# A nanobody against a Bosea DUF4242 domain-containing protein

The target is a DUF4242 domain-containing protein from an unclassified Bosea bacterium, and the sequence used may be just one domain of it.

Target: MLVRLDRATLKRMKRDARVVFPGVCHAQALEAMARGLGASSFNELRDFGRNYGAILWDSDDSEADKFLRIRGASAQPGGLANLVKGHVIDHEAVPGFDVWIRASGARAGANCVK

The site spans helices, a strand and nearby loops, mixing hydrophobic and acidic side chains. The binder is a 126-residue nanobody, numbered sequentially along its chain rather than by an antibody scheme.

Starting design: QVQLQESGGGLVMTGGSLRLSCAVSGRTDSVNAMAWFRQAPGKEREFVSGMNFVWETTYSADSVKDRFTISRDKTKNTVYLQMNSLKPEDTAVYYCAASLYSIKNFLGFEGFYNYWGQGTQVTVSS

Structure prediction before any mutation:
Amino acid sequence: MLVRLDRATLKRMKRDARVVFPGVCHAQALEAMARGLGASSFNELRDFGRNYGAILWDSDDSEADKFLRIRGASAQPGGLANLVKGHVIDHEAVPGFDVWIRASGARAGANCVK
Amino acid sequence: QVQLQESGGGLVMTGGSLRLSCAVSGRTDSVNAMAWFRQAPGKEREFVSGMNFVWETTYSADSVKDRFTISRDKTKNTVYLQMNSLKPEDTAVYYCAASLYSIKNFLGFEGFYNYWGQGTQVTVSS
């Protein structure tokens, strides 16, 4: 799914990360969110969002769950899905992202068959 | 900055093999993903195969996934494309590309890559 990462959206997601990823400090909650969304760090997620406006999430929580589990914590029920809820966008709303979505649609079509 | 130089292109008969190399120089430790793209005359550039160094994943286009293999020699800062069972439709200029991002699931996106080589010609004859 395509998740919006503009400044306002990211600000709301940062606040919600404390609720979705309890039992760790705020910085670690942000890192769990970033890894779940496919970035290696929160700084990378923020920088990517600034340059591209959105990120493709594969609906896989495993990296966020792994990050938390090593630290003795767990995500709230629903995990990342609850964090991104209301921030999923239609790919037609992102200028130039239609070309990217068609290329990722081939991968997403492969993901549907994978 | 980062510089990319492709080599290993040339003329080969149908069914043959080639190995392309992409040497990375400059700020090599800032590169987190690399890929091969190709462009045939009159066609748009298309994704061939890519590797994410952080997530340690590879991805190849369906048209080549059983014939082409991407690999890396970290000690030489070099990425390879082993091309087997070559077909005339594989004839193209092959470009190496590098990204400073490690974002998962973006290997096939041309805009993900910050740096590009000048390309190497691969010609597969009948």
């Amino acid at each position: 799914m395509l998740v919006r990462l503009d400044r306002a959206t990211l600000k709301r997601m940062k606040r919600d990360a404390r609720v979705v990823f309890p039992g760790v400090c705020h910085a670690q909650a942000l890192e769990a969110m970033a890894r779940g969304l496919g970035a290696s760090s929160f700084n990378e997620l923020r920088d990517f969002g600034r340059n591209y406006g959105a990120i493709l999430w594969d609906s896989d929580d495993s990296e966020a769950d792994k990050f938390l589990r090593i630290r003795g914590a767990s995500a709230q029920p629903g995990g990342l899905a609850n964090l991104v809820k209301g921030h999923v966008i239609d790919h037609e709303a992102v200028p130039g992202f239609d070309v990217w979505i068609r290329a990722s649609g081939a991968r997403a079509g492969a993901n549907c068959v994978k | 900055q980062v510089q990319l130089q492709e080599s290993g292109g040339g003329l080969v008969m149908t069914g043959g093999s080639l190995r392309l190399s992409c040497a990375v120089s400059g700020r090599t430790d800032s590169v987190n993903a690399m890929a091969w793209f190709r462009q045939a005359p009159g066609k748009e550039r298309e994704f061939v195969s890519g590797m994410n160094f952080v997530w340690e994943t590879t991805y190849s286009a369906d048209s080549v996934k059983d014939r082409f293999t991407i690999s890396r020699d970290k000690t030489k800062n070099t990425v390879y494309l082993q091309m087997n069972s070559l077909k005339p439709e594989d004839t193209a200029v092959y470009y190496c590309a590098a990204s400073l991002y490690s974002i998962k699931n973006f290997l096939g996106f041309e805009g993900f890559y910050n740096y590009w080589g000048q390309g190497t010609q691969v010609t597969v004859s009948s």

At the outset, the binder's CDR3 loop lies across the target's Phe48, Tyr52, Ile55 and Leu56, with hydrogen bonds reaching the target's Glu44, Asp47 and Asp58, among others. Binder Trp55, in CDR2, rests beside the target's Gly38.

All structures and outcomes here are computed predictions, not experimental measurements. Each design mutates the current lead, initially the starting sequence, and is compared with it.

## CDR3 around the target's Phe48 and Tyr52

The first design combines Ile103→Leu and Phe109→Tyr, and predicted affinity is lower. Binder Leu103 keeps isoleucine's contacts with the target's Ala39, Glu44 and Phe48 but misses Ile55. Binder Tyr109 leaves the target's Tyr52 and Trp100 for Leu56, Ile101, Ser104 and Ala106. A salt bridge forms elsewhere, but hydrogen bonds to the target's Asp47, Asp58 and Tyr52 disappear. Either mutation could be responsible, and neither is kept.

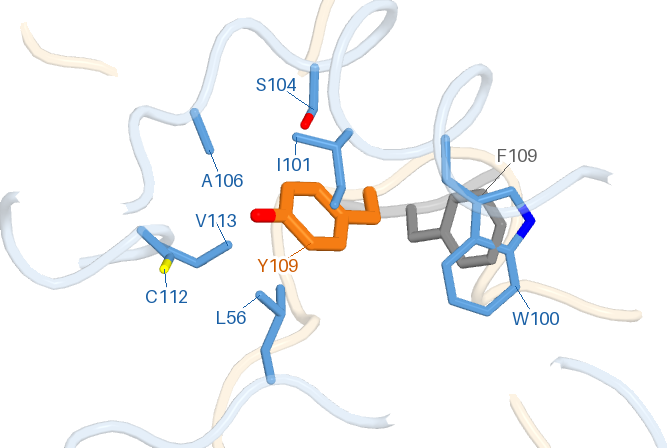
Phe109→Tyr near target Leu56, Trp100 and Ile101, with the old side chain gray, the new one orange and target residues blue. Here and below, any dashes link polar atoms that lie close in one sampled model; only those that persist from model to model count as bonds in the text.

With Asn114→Gln, the modelled interaction gets stronger. The binder's asparagine has no lasting contact, whereas glutamine, one methylene longer, hydrogen-bonds to the target's Tyr52. The extra reach plausibly explains the gain, although the binder also repositions. This design becomes the current lead.

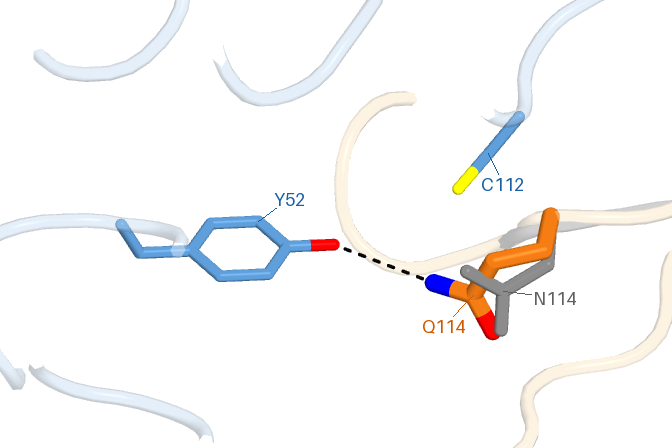
Asn114→Gln beside target Tyr52 and Cys112, with the old binder overlaid on the new pose.

Pairing Tyr101→Thr with Phe109→Ile gives a design predicted to bind much more weakly. Binder Tyr101 hydrogen-bonds to the target's Asp47 and Asn51 and packs against Phe48 and Tyr52, while the short threonine holds none of these. Position 109 trades the target's Leu56 and Asp98 for Ile101. As the binder moves, its Phe106 also loses the target's Phe48, Ile55 and Leu56, so the damage appears to spread along the loop.

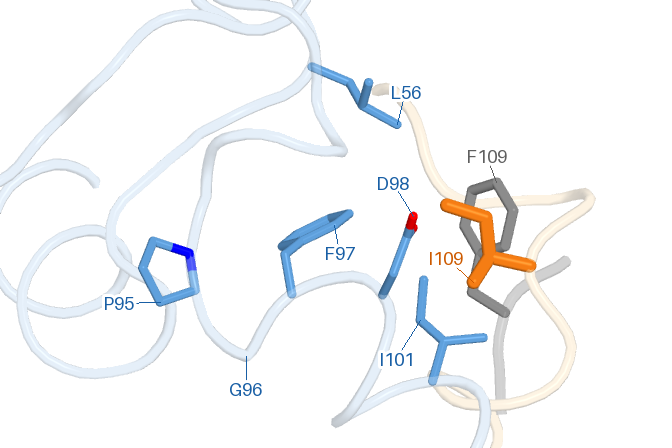
Phe109→Ile near target Leu56, Phe97, Asp98 and Ile101.

Tyr101→His with Ile103→Asn also lowers predicted affinity sharply. No reliable binding arrangement emerges, so the new contacts are unknown. Histidine has less reach than tyrosine, and asparagine puts a polar amide where the binder's isoleucine meets the target's hydrophobic Phe48 and Ile55. Either could disrupt the fit.

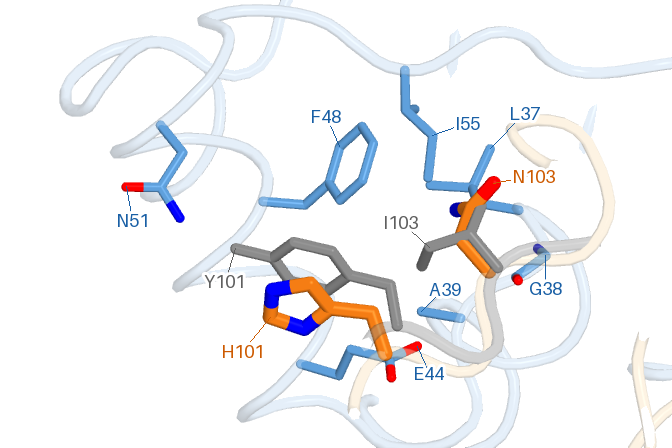
Tyr101→His and Ile103→Asn near target Glu44, Phe48, Asn51 and Ile55.

## CDR2 and the target's Gly38 loop

The modelled interaction gets weaker with Trp55→Arg and Gly111→Trp. Binder Trp55 lies against the target's Arg35, Gly38 and Glu63. Arginine retains only Gly38 of these, adding hydrogen bonds to the backbone there and at Ala39. Binder Trp111 keeps glycine's backbone bond to the target's Tyr52 and adds packing on Phe48, Tyr52 and Trp100. These additions do not yield a net gain, perhaps because the binder has to move.

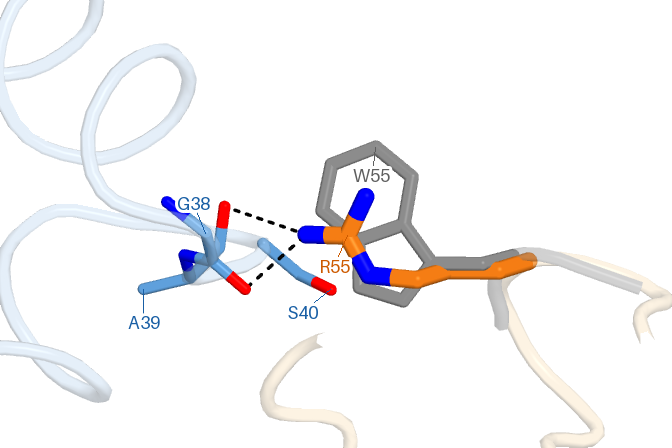
Trp55→Arg beside target Gly38, Ala39 and Ser40, with the old binder overlaid on the new pose.

A design carrying Trp55→Thr and Phe109→His is predicted to bind more weakly. Threonine loses the tryptophan's hold on the target, while binder His109 hydrogen-bonds to the target's Asp98 but leaves Leu56. As in the previous design, binder Lys104 gains salt bridges to the target's Asp58 and Asp60 without rescuing the result. Both outcomes suggest that the broad tryptophan ring is useful, though neither isolates it.

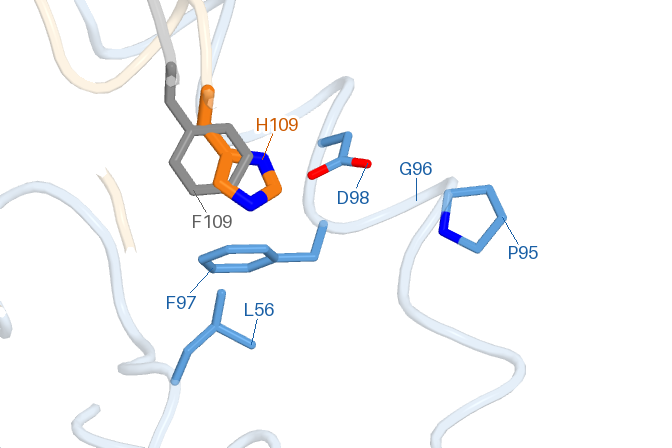
Phe109→His near target Leu56, Phe97 and Asp98.

## CDR3 along the target's strand and its surroundings

Predicted affinity is higher with Ile103→Val and Phe106→His. Binder Val103, smaller but still beta-branched, preserves the contacts with the target's Ala39, Glu44, Phe48 and Ile55. Binder His106 keeps phenylalanine's packing on the target's Phe48, Ile55 and Leu56 and adds a hydrogen bond to the Leu56 backbone. A ring with a polar edge may suit this strand, offering both packing and hydrogen bonding. The credit cannot be divided, and both mutations enter the current lead.

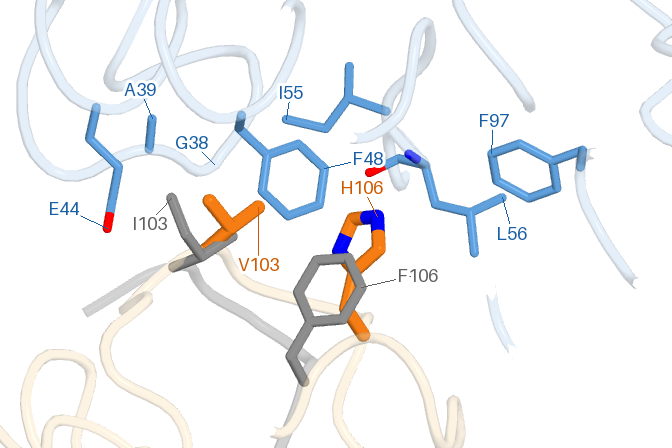
Ile103→Val and Phe106→His near target Phe48, Ile55 and Leu56.

With Val103→Arg and Lys104→Tyr, the modelled interaction gets far weaker, and the binder finds no dependable position. In the current lead, its Val103 occupies a largely hydrophobic spot and its Lys104 forms a backbone-to-backbone hydrogen bond with the target's Gly38. A long, charged arginine probably fits poorly in valine's place, though the tyrosine may contribute.

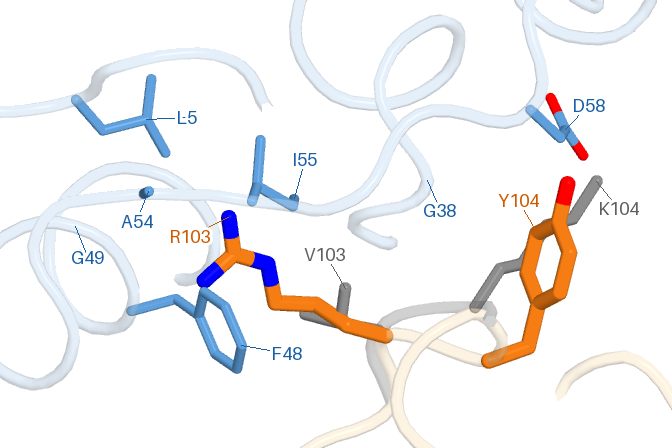
Val103→Arg and Lys104→Tyr near target Gly38, Phe48 and Ile55, overlaid on the earlier design's pose.

Gly111→Ala alone leaves predicted affinity essentially unchanged. The binder shifts, but the backbone hydrogen bond to the target's Tyr52 persists and the added methyl finds no new partner. The current lead keeps glycine.

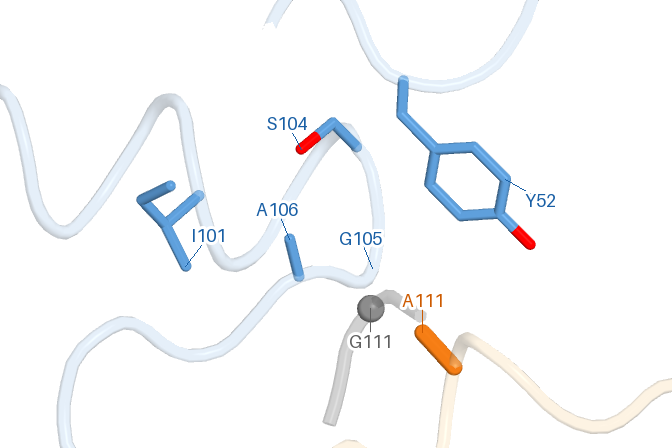
Gly111→Ala near target Tyr52, Ile101 and Ser104.

Lys104→Asn together with Asn105→Glu is predicted to bind far more weakly, with no trustworthy complex to inspect. In the current lead, binder Lys104 touches the target's Gly38 and binder Asn105 hydrogen-bonds to its Asp58. Removing a positive charge and adding a negative one near that aspartate plausibly creates repulsion.

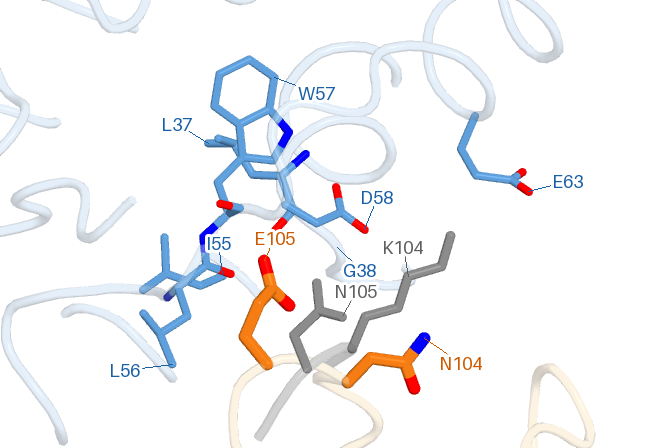
Lys104→Asn and Asn105→Glu near target Gly38, Asp58 and Glu63, overlaid on the earlier design's pose.

## The polar rim and neighbouring CDR3 positions

Tyr101→Ala plus Phe109→Arg makes the modelled interaction much weaker. Alanine gives up the tyrosine's hydrogen bonds and ring packing, touching only the target's Ile101 after the binder moves. Arginine merely grazes the target's Leu56, His91 and Phe97, whereas phenylalanine sits against Leu56 and Ile101. Losing aromatic surface at both binder positions is a likely cause.

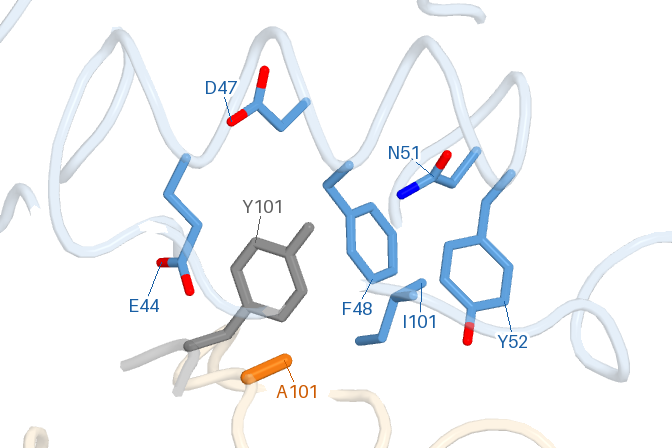
Tyr101→Ala near target Asp47, Phe48, Asn51 and Tyr52.

For Ser102→Ala with Gly111→Val, predicted affinity is far lower and the binder's placement is unresolved. Binder Ser102 hydrogen-bonds to the target's Ser40 and Glu44 through its hydroxyl, which alanine lacks, and also bonds to Glu44 through its backbone. Branched valine might separately strain the loop where binder Gly111 meets the target's Tyr52.

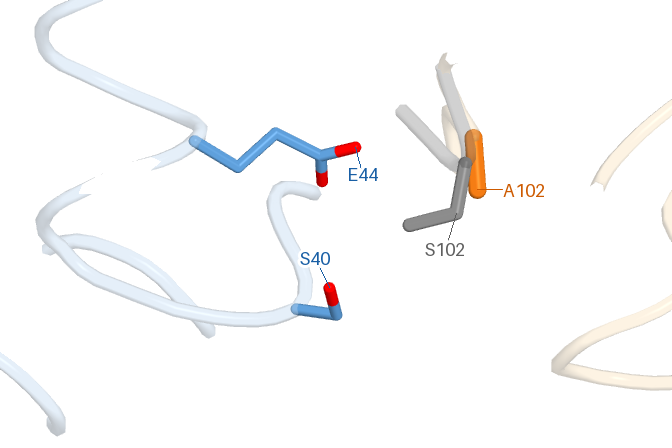
Ser102→Ala beside target Ser40 and Glu44, overlaid on the earlier design's pose.

The design with Ser102→Tyr and Asn105→Phe is predicted to bind much more weakly and likewise yields no credible arrangement. Large rings replace the small polar groups that bond to the target's Ser40, Glu44 and Asp58. Crowding and lost hydrogen bonds are both reasonable explanations.

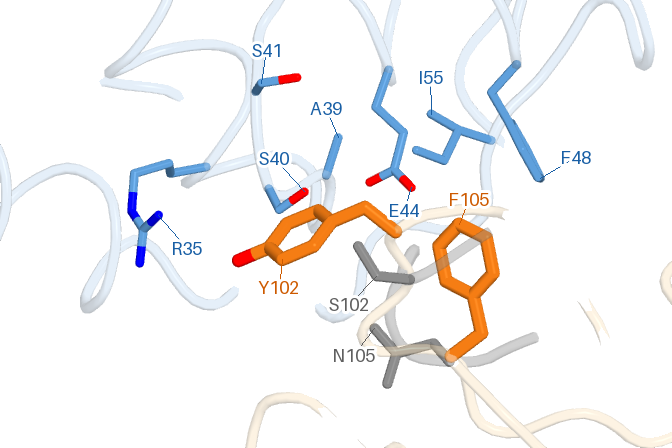
Ser102→Tyr and Asn105→Phe near target Ser40, Glu44 and Phe48, overlaid on the earlier design's pose.

His106→Gly and Phe109→Val together weaken the modelled interaction. Without its ring, binder position 106 loses the target's Phe48, Ile55 and Leu56 and only brushes Trp100. Binder Val109 also turns to the target's Trp100, leaving Leu56 and Ile101. Binder Asn105 swaps its bond with the target's Asp58 for one to the Leu56 backbone, apparently too little to replace the lost packing.

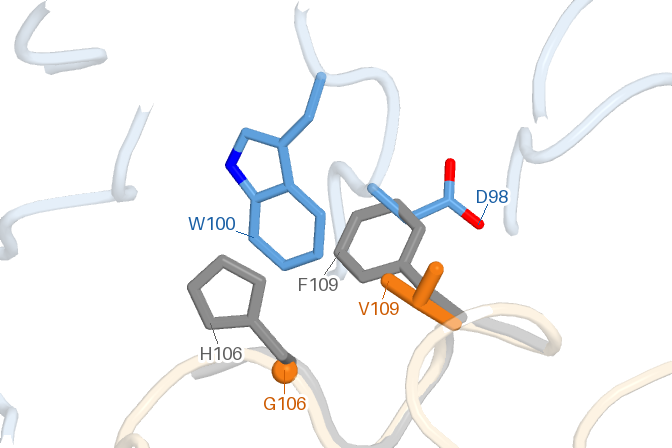
His106→Gly and Phe109→Val near target Asp98 and Trp100, with the old binder overlaid on the new pose.

With Asn105→His and Gln114→Tyr, predicted affinity is much lower. Binder His105 retains asparagine's hydrogen bond and packing with the target's Asp58. Binder Gln114 only skims the target's Tyr52 in the current lead, and tyrosine instead skims Ala108 and Cys112. The binder moves, but these small contact changes do not explain so large a drop.

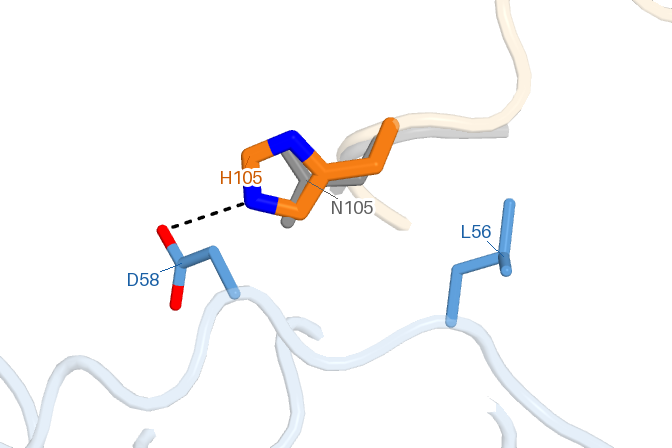
Asn105→His beside target Leu56 and Asp58.

Tyr101→Phe combined with Asn105→Asp is predicted to bind more weakly. Phenylalanine preserves the ring packing but, lacking a hydroxyl, cannot hydrogen-bond to the target's Asp47 and Asn51. Binder Asp105 replaces a hydrogen bond to the target's Asp58 with a close approach of negative charges. Both substitutions nearly preserve shape, which points to polar chemistry as the cause.

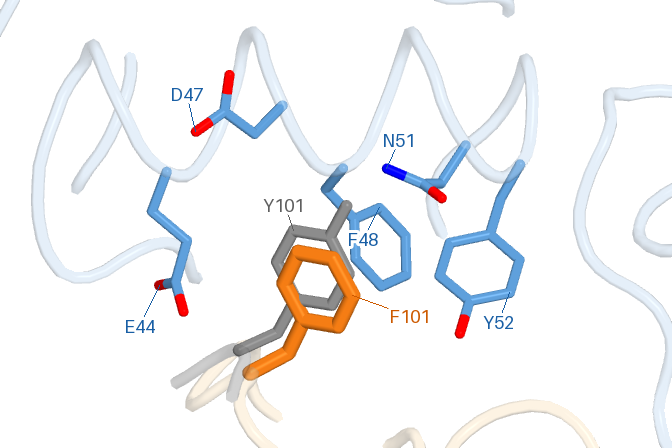
Tyr101→Phe near target Asp47, Phe48, Asn51 and Tyr52.

## CDR3 beside the target's Phe97 and Ile101

The modelled interaction stays about the same with Glu110→Leu and Gly111→Glu. Binder Glu110 has only a glancing contact with the target's Gly105, and leucine makes no lasting one. Binder Glu111 keeps the backbone bond to the target's Tyr52 and adds packing on Ile101. These positions seem fairly tolerant, unless the effects cancel, and neither mutation is kept.

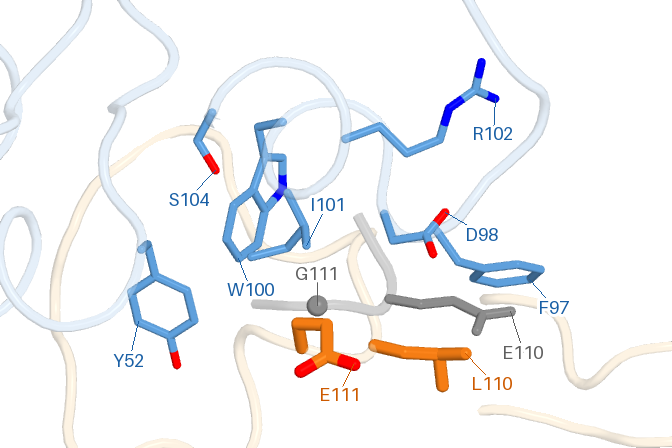
Glu110→Leu and Gly111→Glu near target Tyr52, Phe97 and Ile101.

Phe109→Tyr with Gly111→Ala is predicted to bind more tightly. Binder Tyr109 stays on the target's Leu56 and exchanges Ile101 for Phe97 and Asp98. Binder Ala111 now touches the target's Ile101 while keeping its bond to Tyr52, and binder His106 reaches the target's Phe97. Since alanine alone makes no appreciable difference, the gain probably comes from tyrosine or the pairing. The same tyrosine appears in the weaker first design, so its neighbours may matter. Both mutations are kept.

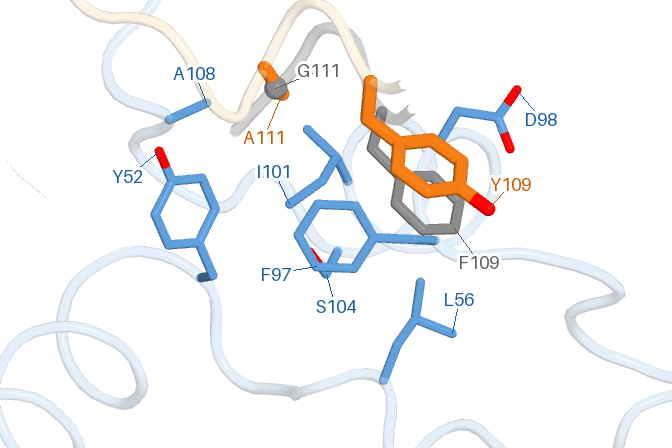
Phe109→Tyr and Gly111→Ala near target Tyr52, Leu56, Phe97, Asp98 and Ile101.

## What the target wants from a binder

That last design is the best overall, carrying Ile103→Val, Phe106→His, Phe109→Tyr, Gly111→Ala and Asn114→Gln. Its modelled interface is well defined, and its predicted affinity is far higher than the starting design's.

Final design: QVQLQESGGGLVMTGGSLRLSCAVSGRTDSVNAMAWFRQAPGKEREFVSGMNFVWETTYSADSVKDRFTISRDKTKNTVYLQMNSLKPEDTAVYYCAASLYSVKNHLGYEAFYQYWGQGTQVTVSS

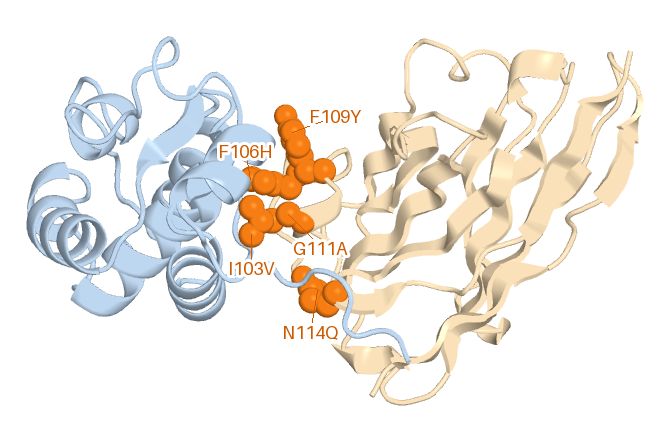
The final complex, with the target pale blue, the binder pale orange and side chains that differ from the start as orange spheres.

The predictions favor a CDR3 that covers the target's Phe48, Tyr52, Ile55 and Leu56, though most positional preferences are inferred from paired mutations. The binder's core is Tyr101, supplying both a ring and a hydroxyl, a compact beta-branched hydrophobe at 103, and histidine at 106 to pack on the strand and bond to its backbone. Binder Tyr109, paired with Ala111, extends coverage to the target's Phe97 and Ile101, while binder Phe112 stays on the target's Phe48.

Around this core, the predictions favor binder Ser102 for the target's Ser40 and Glu44, Asn105 for its Asp58, and Gln114 for its Tyr52. Binder Trp55 and Lys104 are worth keeping against the target's Gly38 loop.

They argue against removing the binder's rings at 55, 101, 106 or 109, putting polar or charged groups at 103, replacing Ser102, or placing an acid or a ring at 105. Added salt bridges alone are a poor guide, since they repeatedly accompany lower predicted affinity when established contacts are lost.